Side-chain replacements in a minibinder against an ImmA/IrrE family metallo-endopeptidase

The target was an ImmA/IrrE family metallo-endopeptidase from Gammaproteobacteria.

Target sequence: MRRRDKFMDELTTLQKILTFLAEIDIEAREAHIEQKTFLPGILIDKGKLIFDKDKMKNPGDLLHEAGHIAVTEFAARGTLSGDVYTAGHSPADEMAAIAWSWAALQFIGLPSQILFHQDGYKGASENYIETFSQGQGFGYPMLVYYGLCLAPETKEGYPSMCSWLRD

Starting binder: MALEELLKLLDELKKLAADDIDKEVSEFIKSFIKVIEKEAKKASSEKSLEKLIYVVRAVIKQVRRHIRRERKKKEEEKKQ

Folding the sequences together gives this model.
Amino acid sequence: MRRRDKFMDELTTLQKILTFLAEIDIEAREAHIEQKTFLPGILIDKGKLIFDKDKMKNPGDLLHEAGHIAVTEFAARGTLSGDVYTAGHSPADEMAAIAWSWAALQFIGLPSQILFHQDGYKGASENYIETFSQGQGFGYPMLVYYGLCLAPETKEGYPSMCSWLRD
Amino acid sequence: MALEELLKLLDELKKLAADDIDKEVSEFIKSFIKVIEKEAKKASSEKSLEKLIYVVRAVIKQVRRHIRRERKKKEEEKKQ
Repeated sequence: MRRRDKFMDELTTLQKILTFLAEIDIEAREAHIEQKTFLPGILIDKGKLIFDKDKMKNPGDLLHEAGHIAVTEFAARGTLSGDVYTAGHSPADEMAAIAWSWAALQFIGLPSQILFHQDGYKGASENYIETFSQGQGFGYPMLVYYGLCLAPETKEGYPSMCSWLRD
Repeated sequence: MALEELLKLLDELKKLAADDIDKEVSEFIKSFIKVIEKEAKKASSEKSLEKLIYVVRAVIKQVRRHIRRERKKKEEEKKQ
């Protein structure tokens, strides 16, 4: 039955993202954020997303931050807070999170620019769209290693996902 | 054997990172190598090492495609 697909077609971009996050057990809570954040209106607090609708400019940034939560080992996830670079995520973790967020974008069925918007990625958004659309985006090999997806050359391989959260 | 192959592939990646390649990809490669080296030290089976070999080969392929794309862009710029 495709009742979920019909329901999703009527939601805003933010509502579609939040519905997906709830389905995969990533908690996202609306609250006022007084502090300045690297991504406008979004922060991670102990492995959970907090977003401020009045300050958030790009709802796709929720998927990016969700990617960092998702690729963090379960045992360490509950201590992940604030700026993920301060929390010890590396350039390799960043690319894994980006690859994860692209897979999420495809699953939800949102336009590429929702994730790779003009305000982010140091102006590289069009390059990311091109490379990920061609199956050549960096980071997916780490997702295969983590067991979140199969190799893209296999049936049901990346960007199709077997699991959304790293153990 | 699997460990020897993995180390050979990591050396190949290190050489690619030392080439004239954009800073963000170079930093990714260096970060990625550290992750793989840490995981290789923890590996308890040939199967675990084979998974790492797959990952490193996939990244090498991605980096080589990136280099080819950058070279093509520079060649087209010279024609303009």

No binding was measured; all structures and outcomes here were computed predictions.

Trial 1. The first mutant carried tyrosine in place of both Leu52 and Val63, in the binder's third helix; predicted binding was greatly diminished. Each tyrosine kept its predecessor's partner on the target, Tyr145 and Phe138 respectively. Binder Ser31 lost its hydrogen bond to the backbone of target Ala92, though other contacts formed. The added bulk may have shifted the fit, but neither replacement could be singled out. The starting design remained the baseline.

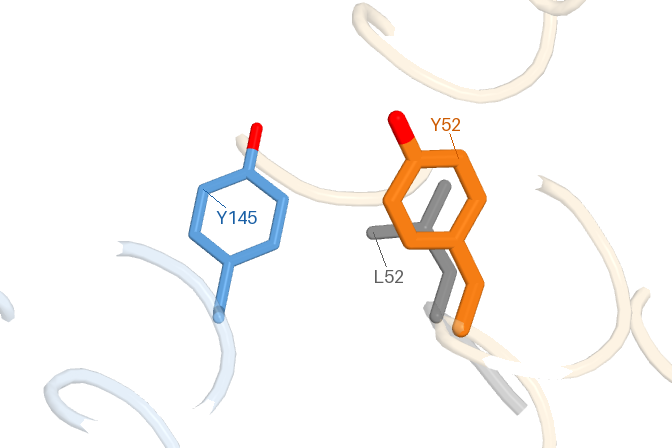
Tyrosine in place of Leu52 beside target Tyr145, with the old side chain gray, the new one orange and target residues blue. Throughout, dashed lines are the polar contacts of just the one model drawn; the discussion ignores those that don't recur across predictions.

Trial 2. With leucine in place of Gln62, in the third helix, recognition of the target was predicted to improve. Glutamine had hydrogen-bonded to the backbone of target Gly137 while lying against Phe138, Tyr140 and Pro141. Leucine gave up the bond, kept those neighbors and also reached target Gln136. A nonpolar side chain apparently suited this ring-lined patch well enough to outweigh the lost bond. This design became the baseline.

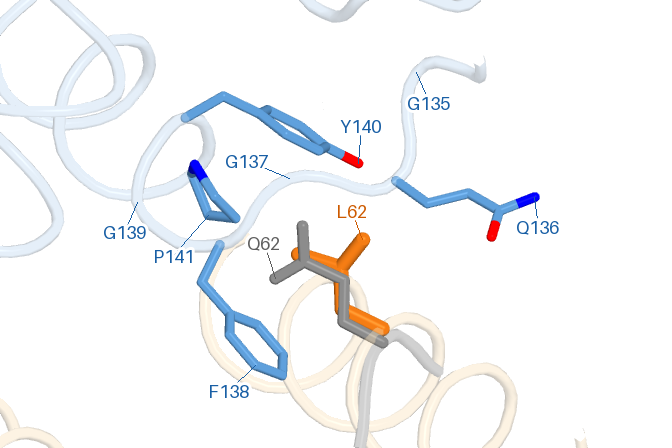
Leucine in place of Gln62, with the target stretch from Gly135 to Pro141.

Trial 3. Alanine in place of Val25 and proline in place of Phe28, both in the second helix, seemed unfavorable to predicted binding. Both original residues had touched the target's Phe138, and neither replacement did. Proline still met target Met95 and exchanged Ala92 for Pro91. The lost cover on Phe138 may have mattered, as may proline's inability to donate a helical backbone hydrogen bond. The baseline stood.

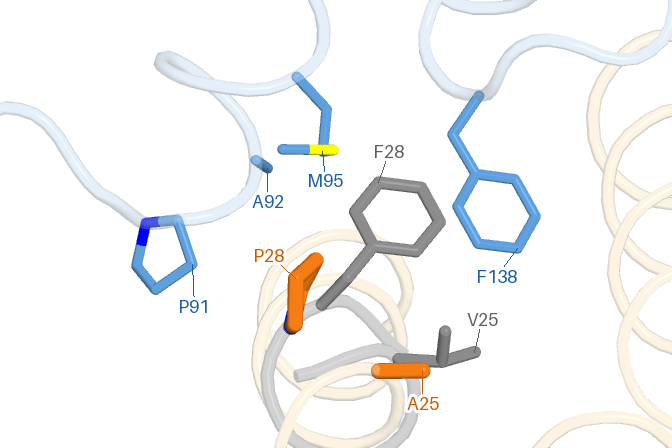
Proline in place of Phe28 and alanine in place of Val25, near target Pro91, Ala92, Met95 and Phe138.

Trial 4. Next came methionine in place of Ser31 and glycine in place of Phe32, in the second helix. The computed verdict was a severely impaired binder. Serine had touched the target's Pro91 and hydrogen-bonded to Ser90 and the Ala92 backbone; methionine merely rested against Ser90. Glycine abandoned the phenylalanine's contact with target Met142 and probably loosened the helix. Either change could have been costly, and both were dropped.

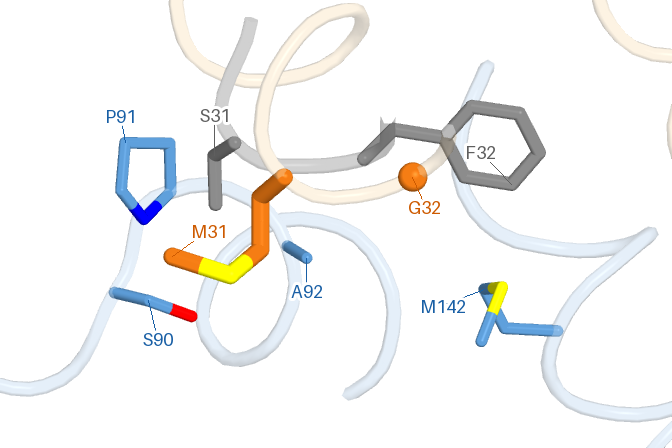
Methionine in place of Ser31 and glycine in place of Phe32, with target Ser90, Pro91, Ala92 and Met142.

Trial 5. This mutant had tryptophan in place of Tyr54 and aspartate in place of Ala58, in the third helix; predicted binding was preserved. Tryptophan retained the target's Val144 and Ala151 and added Pro141. Aspartate stayed against Pro141 and hydrogen-bonded to target Tyr140, but brought its negative charge close to target Glu153. Repulsion may have offset the new contacts. The baseline was unchanged.

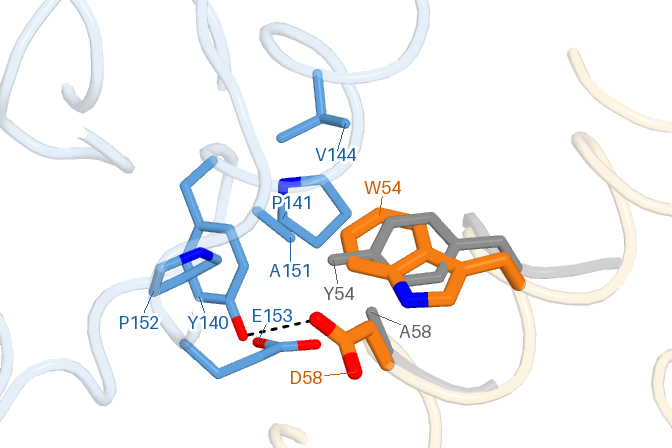
Tryptophan in place of Tyr54 and aspartate in place of Ala58, with target Tyr140, Pro141, Val144, Ala151 and Glu153.

Trial 6. With alanine in place of Ser31, recognition was expected to continue essentially unaltered. Alanine lay against the target's Pro91 and Ala92 but made none of serine's hydrogen bonds. Those bonds therefore appeared dispensable, at least when the side chain stayed small. Serine remained in the baseline.

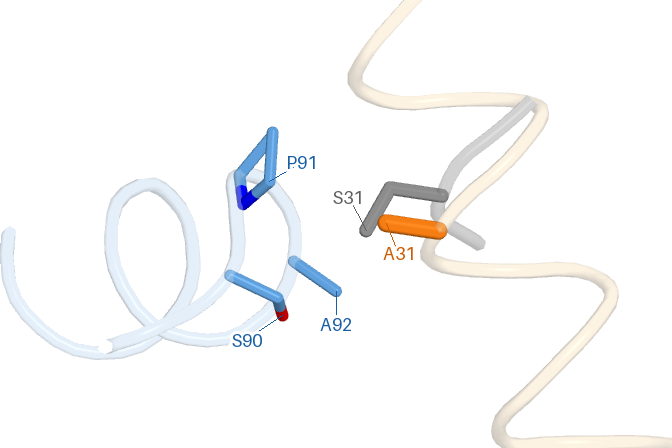
Alanine in place of Ser31, beside target Ser90, Pro91 and Ala92.

Trial 7. Lysine in place of Val59, together with threonine in place of Arg69, appeared in the model to work against binding. Along the third helix, lysine traded valine's nonpolar contact with target Pro141 for a hydrogen bond to the Phe138 backbone, while the short threonine lost arginine's bond to target Gln136. Binder Phe28 also slipped off the target's Ala92 and Phe138. A charge in greasy surroundings and a missing polar link were both plausible costs. Neither replacement was kept.

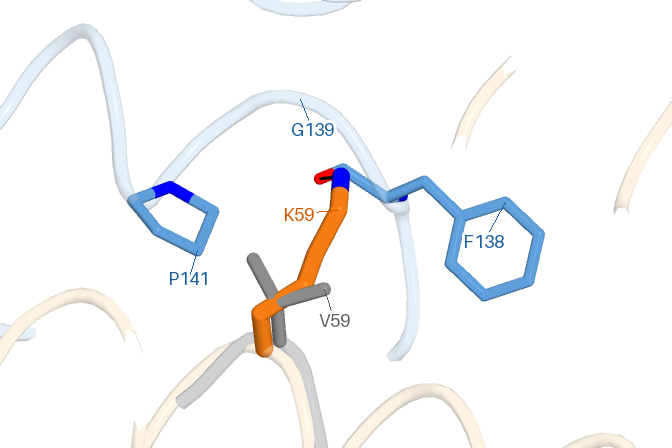
Lysine in place of Val59, near target Phe138, Gly139 and Pro141.

Trial 8. The next variant put arginine in place of Val55 and methionine in place of Lys73, both in the third helix. It was predicted to be a much poorer binder. Valine had sat against the target's Pro141 and Tyr145; arginine left Pro141 and hydrogen-bonded to the Val144 backbone. Lys73 had only grazed target Asn127 and Glu130, and methionine found no lasting partner. The long, charged arginine on a nonpolar surface was the likelier cause, though it was not tested alone. The baseline held.

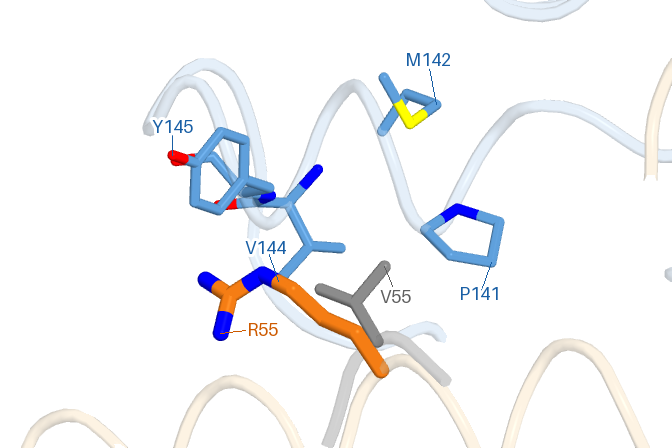
Arginine in place of Val55, with target Pro141, Met142, Val144 and Tyr145.

Trial 9. In the mutant with phenylalanine in place of Leu62 and glutamate in place of Arg69, predicted binding fell sharply. The ring kept the target's Gln136, Phe138 and Tyr140 but lost Pro141, and binder His66 came away from Phe138. Glutamate failed to maintain arginine's hydrogen bond to target Gln136. A flat ring may have fitted less well than branched leucine, but the charge reversal could equally have contributed. The pair was discarded.

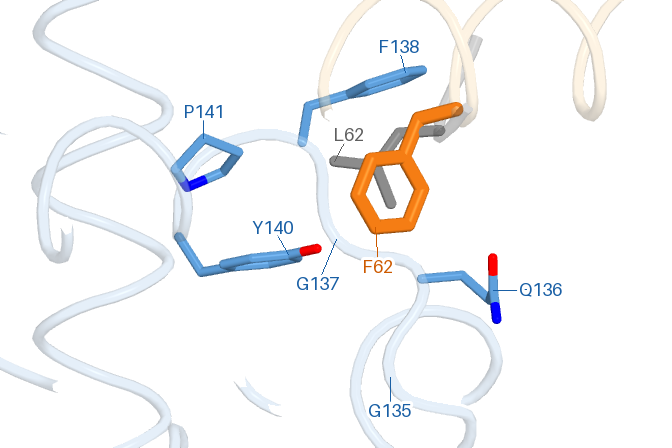
Phenylalanine in place of Leu62, with target Gln136, Phe138, Tyr140 and Pro141.

Trial 10. With alanine in place of Val35 and lysine in place of Leu62, recognition was expected to deteriorate greatly. The model could not place this binder on the target with confidence, so no new contacts could be read. Val35, in the second helix, had only brushed the target's Ala92 and Met142, whereas Leu62 had been nestled among its rings. Burying a charge there was the more plausible difficulty, though unproven. The baseline stayed.

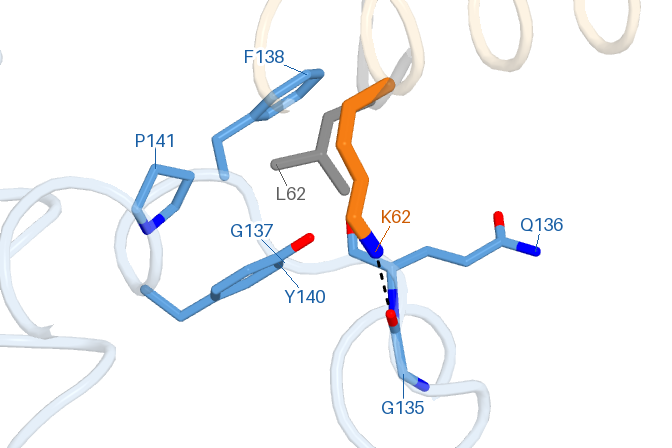
Lysine in place of Leu62, with target Gln136, Phe138, Tyr140 and Pro141.

Trial 11. Tyrosine in place of both Leu52 and Arg65, in the third helix, seemed detrimental to modelled binding. Tyr52 again touched target Tyr145, while Tyr65 kept arginine's contact with target Gln136 and added a hydrogen bond to Gln134. Binder Glu39 lost its bond to target Tyr145, but other bonds appeared, so the contacts gave no clear explanation. Neither tyrosine was carried forward.

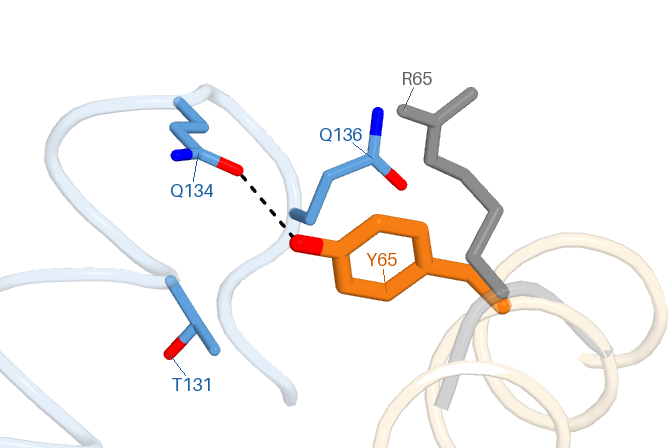
Tyrosine in place of Arg65, near target Thr131, Gln134 and Gln136.

Trial 12. Aspartate was then tried in place of both Glu27 and Glu39, in the second helix. The computed verdict was an equivalent binder. Asp27 settled against target Pro91, which glutamate had scarcely reached, and Asp39 preserved the hydrogen bond to target Tyr145. A shorter acid could apparently accept that bond just as well. The baseline kept its glutamates.

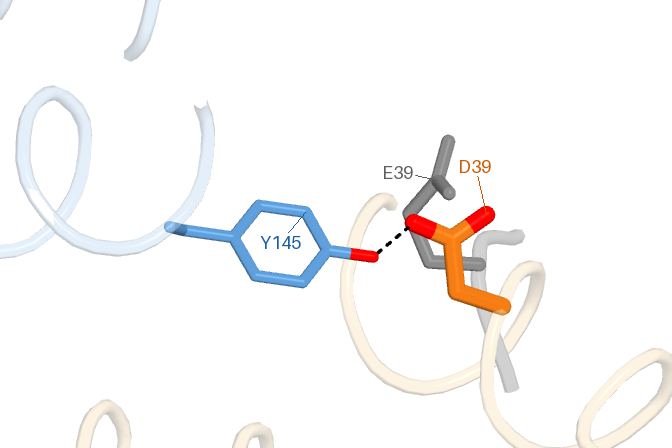
Aspartate in place of Glu39, beside target Tyr145.

Trial 13. This mutant carried leucine in place of Ala58 and glutamine in place of Arg65; predicted binding was enhanced. Alanine had reached only the target's Pro141, whereas leucine also spanned Val144 and Ala151. Glutamine rested on target Gln136 as arginine had, and binder Leu62 gained a contact with target Gly137. Filling nonpolar space without a charge was the likely benefit, although the replacements were not separated. Both entered the baseline.

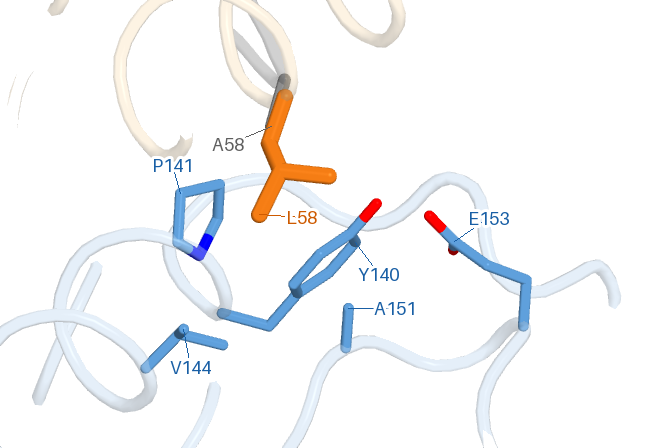
Leucine in place of Ala58, with target Tyr140, Pro141, Val144, Ala151 and Glu153.

Trial 14. With valine in place of Ser31 and arginine in place of Lys73, recognition was predicted to worsen. Valine touched the target's Pro91 and Ala92 without serine's hydrogen bonds, and arginine lost lysine's faint contact with target Asn127. Since alanine had shed those bonds harmlessly, valine's branched bulk was a better suspect, though arginine could not be excluded. Both were set aside.

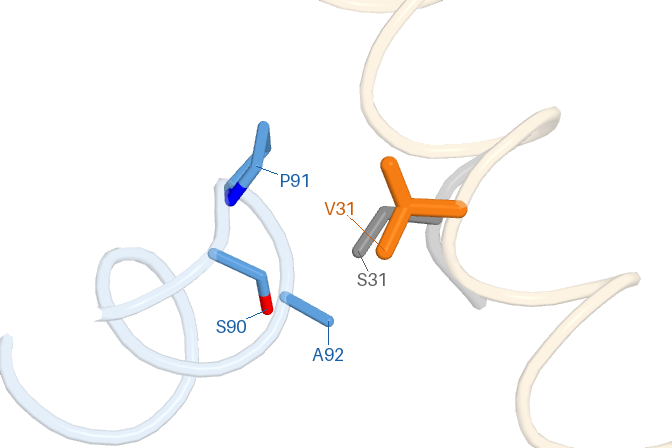
Valine in place of Ser31, beside target Ser90, Pro91 and Ala92.

Trial 15. Leucine in place of Ser31, introduced alone, appeared unfavorable to computed binding. It leaned on the target's Ser90 and Pro91 but lost Ala92 and the hydrogen bonds. Taken with the alanine, valine and methionine variants, this suggested that the second helix passed too close to the target here to admit a larger side chain. The baseline retained serine.

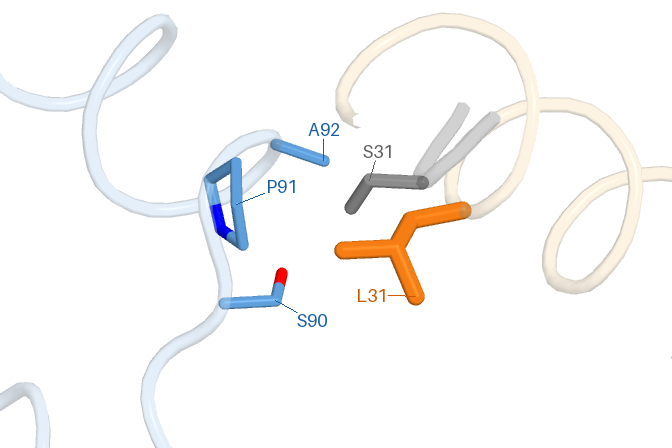
Leucine in place of Ser31, beside target Ser90, Pro91 and Ala92.

Trial 16. The next variant combined glutamine in place of Phe28 with phenylalanine in place of Val59. The prediction was an improved binder. Glutamine kept the target's Met95 and Phe138 but released Ala92. Where valine had touched only target Pro141, the new ring also reached Met95 and Phe138, so aromatic cover of this patch seemed to pass from the second helix to the third. Binder Leu58 gained target Tyr140, and binder Lys61 formed a salt bridge with target Glu153. The pair joined the baseline.

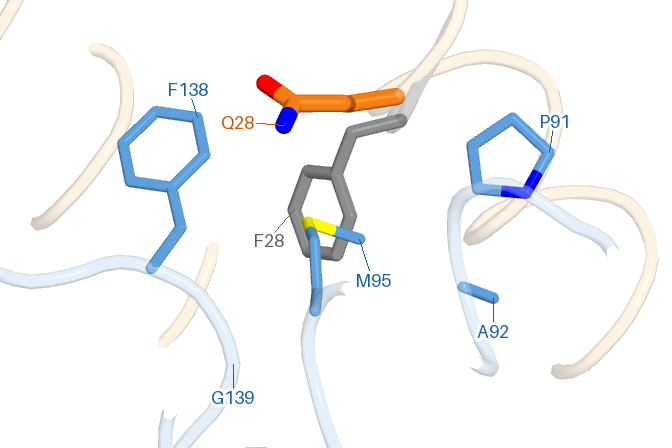
Glutamine in place of Phe28, with target Pro91, Ala92, Met95 and Phe138.

Trial 17. In the mutant with leucine in place of Phe59, predicted binding was diminished. Leucine lost the target's Met95 and Phe138 and only skimmed Pro141. This single change showed that the ring mattered in the model when Gln28 was present, probably because a smaller nonpolar side chain could not bridge the gap. Phe59 stayed.

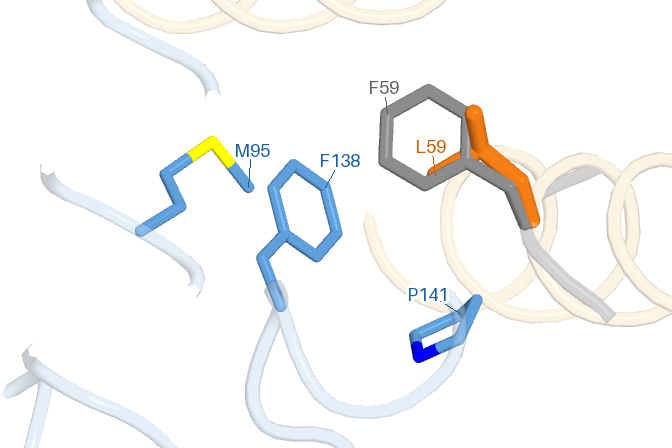
Leucine in place of Phe59, near target Met95, Phe138 and Pro141.

Trial 18. With tyrosine alone in place of Leu52, recognition was expected to decline. Either residue lay against target Tyr145, and binder Tyr54 even gained a contact with target Ala151, so the contacts did not account for the loss. The result did suggest that Tyr52 had contributed to the declines in trials 1 and 11. Leucine was retained.

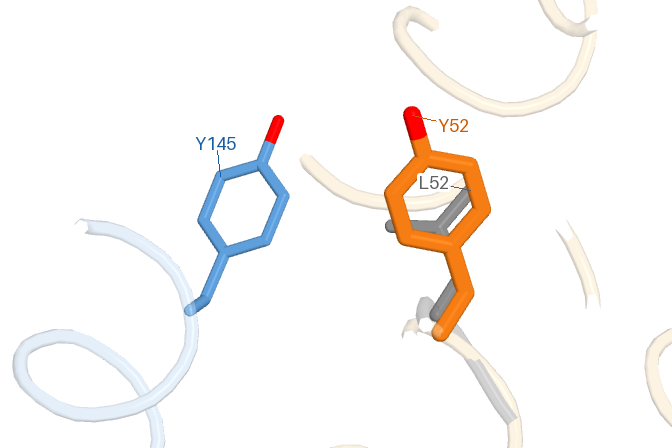
Tyrosine in place of Leu52, beside target Tyr145.

The best design overall was that of trial 16, carrying Gln28, Leu58, Phe59, Leu62 and Gln65. Its interface was modelled with confidence, and it was predicted to bind far better than the starting design.

Final binder: MALEELLKLLDELKKLAADDIDKEVSEQIKSFIKVIEKEAKKASSEKSLEKLIYVVRLFIKLVRQHIRRERKKKEEEKKQ

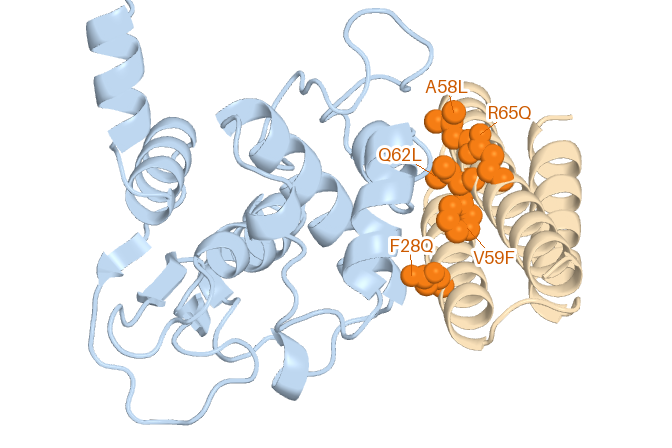
The final complex, with the target pale blue, the binder pale orange and side chains that differ from the start as orange spheres.

The predictions favored close nonpolar cover of the target's Met95, Phe138, Tyr140, Pro141, Val144 and Tyr145, chiefly from the binder's third helix. Single replacements supported leucine at 62, phenylalanine at 59 alongside Gln28, leucine over tyrosine at 52, and a small serine or alanine at 31. Paired replacements pointed, less firmly, to leucine at 58 and to keeping Val25, Phe32 and Val55.

Around that core, the favored design had polar partners: an acid at 39 for target Tyr145, Lys61 for target Glu153, and Arg69 for target Glu130, Gln134 and Gln136. The predictions argued against bulk at 31 and, from paired changes only, against positive charge at 55, 59 or 62, proline or glycine in the second helix's binding face, and removal of Arg69. New hydrogen bonds were no guarantee of better predicted binding, and the gains came with side chains that fitted the nonpolar surface more fully.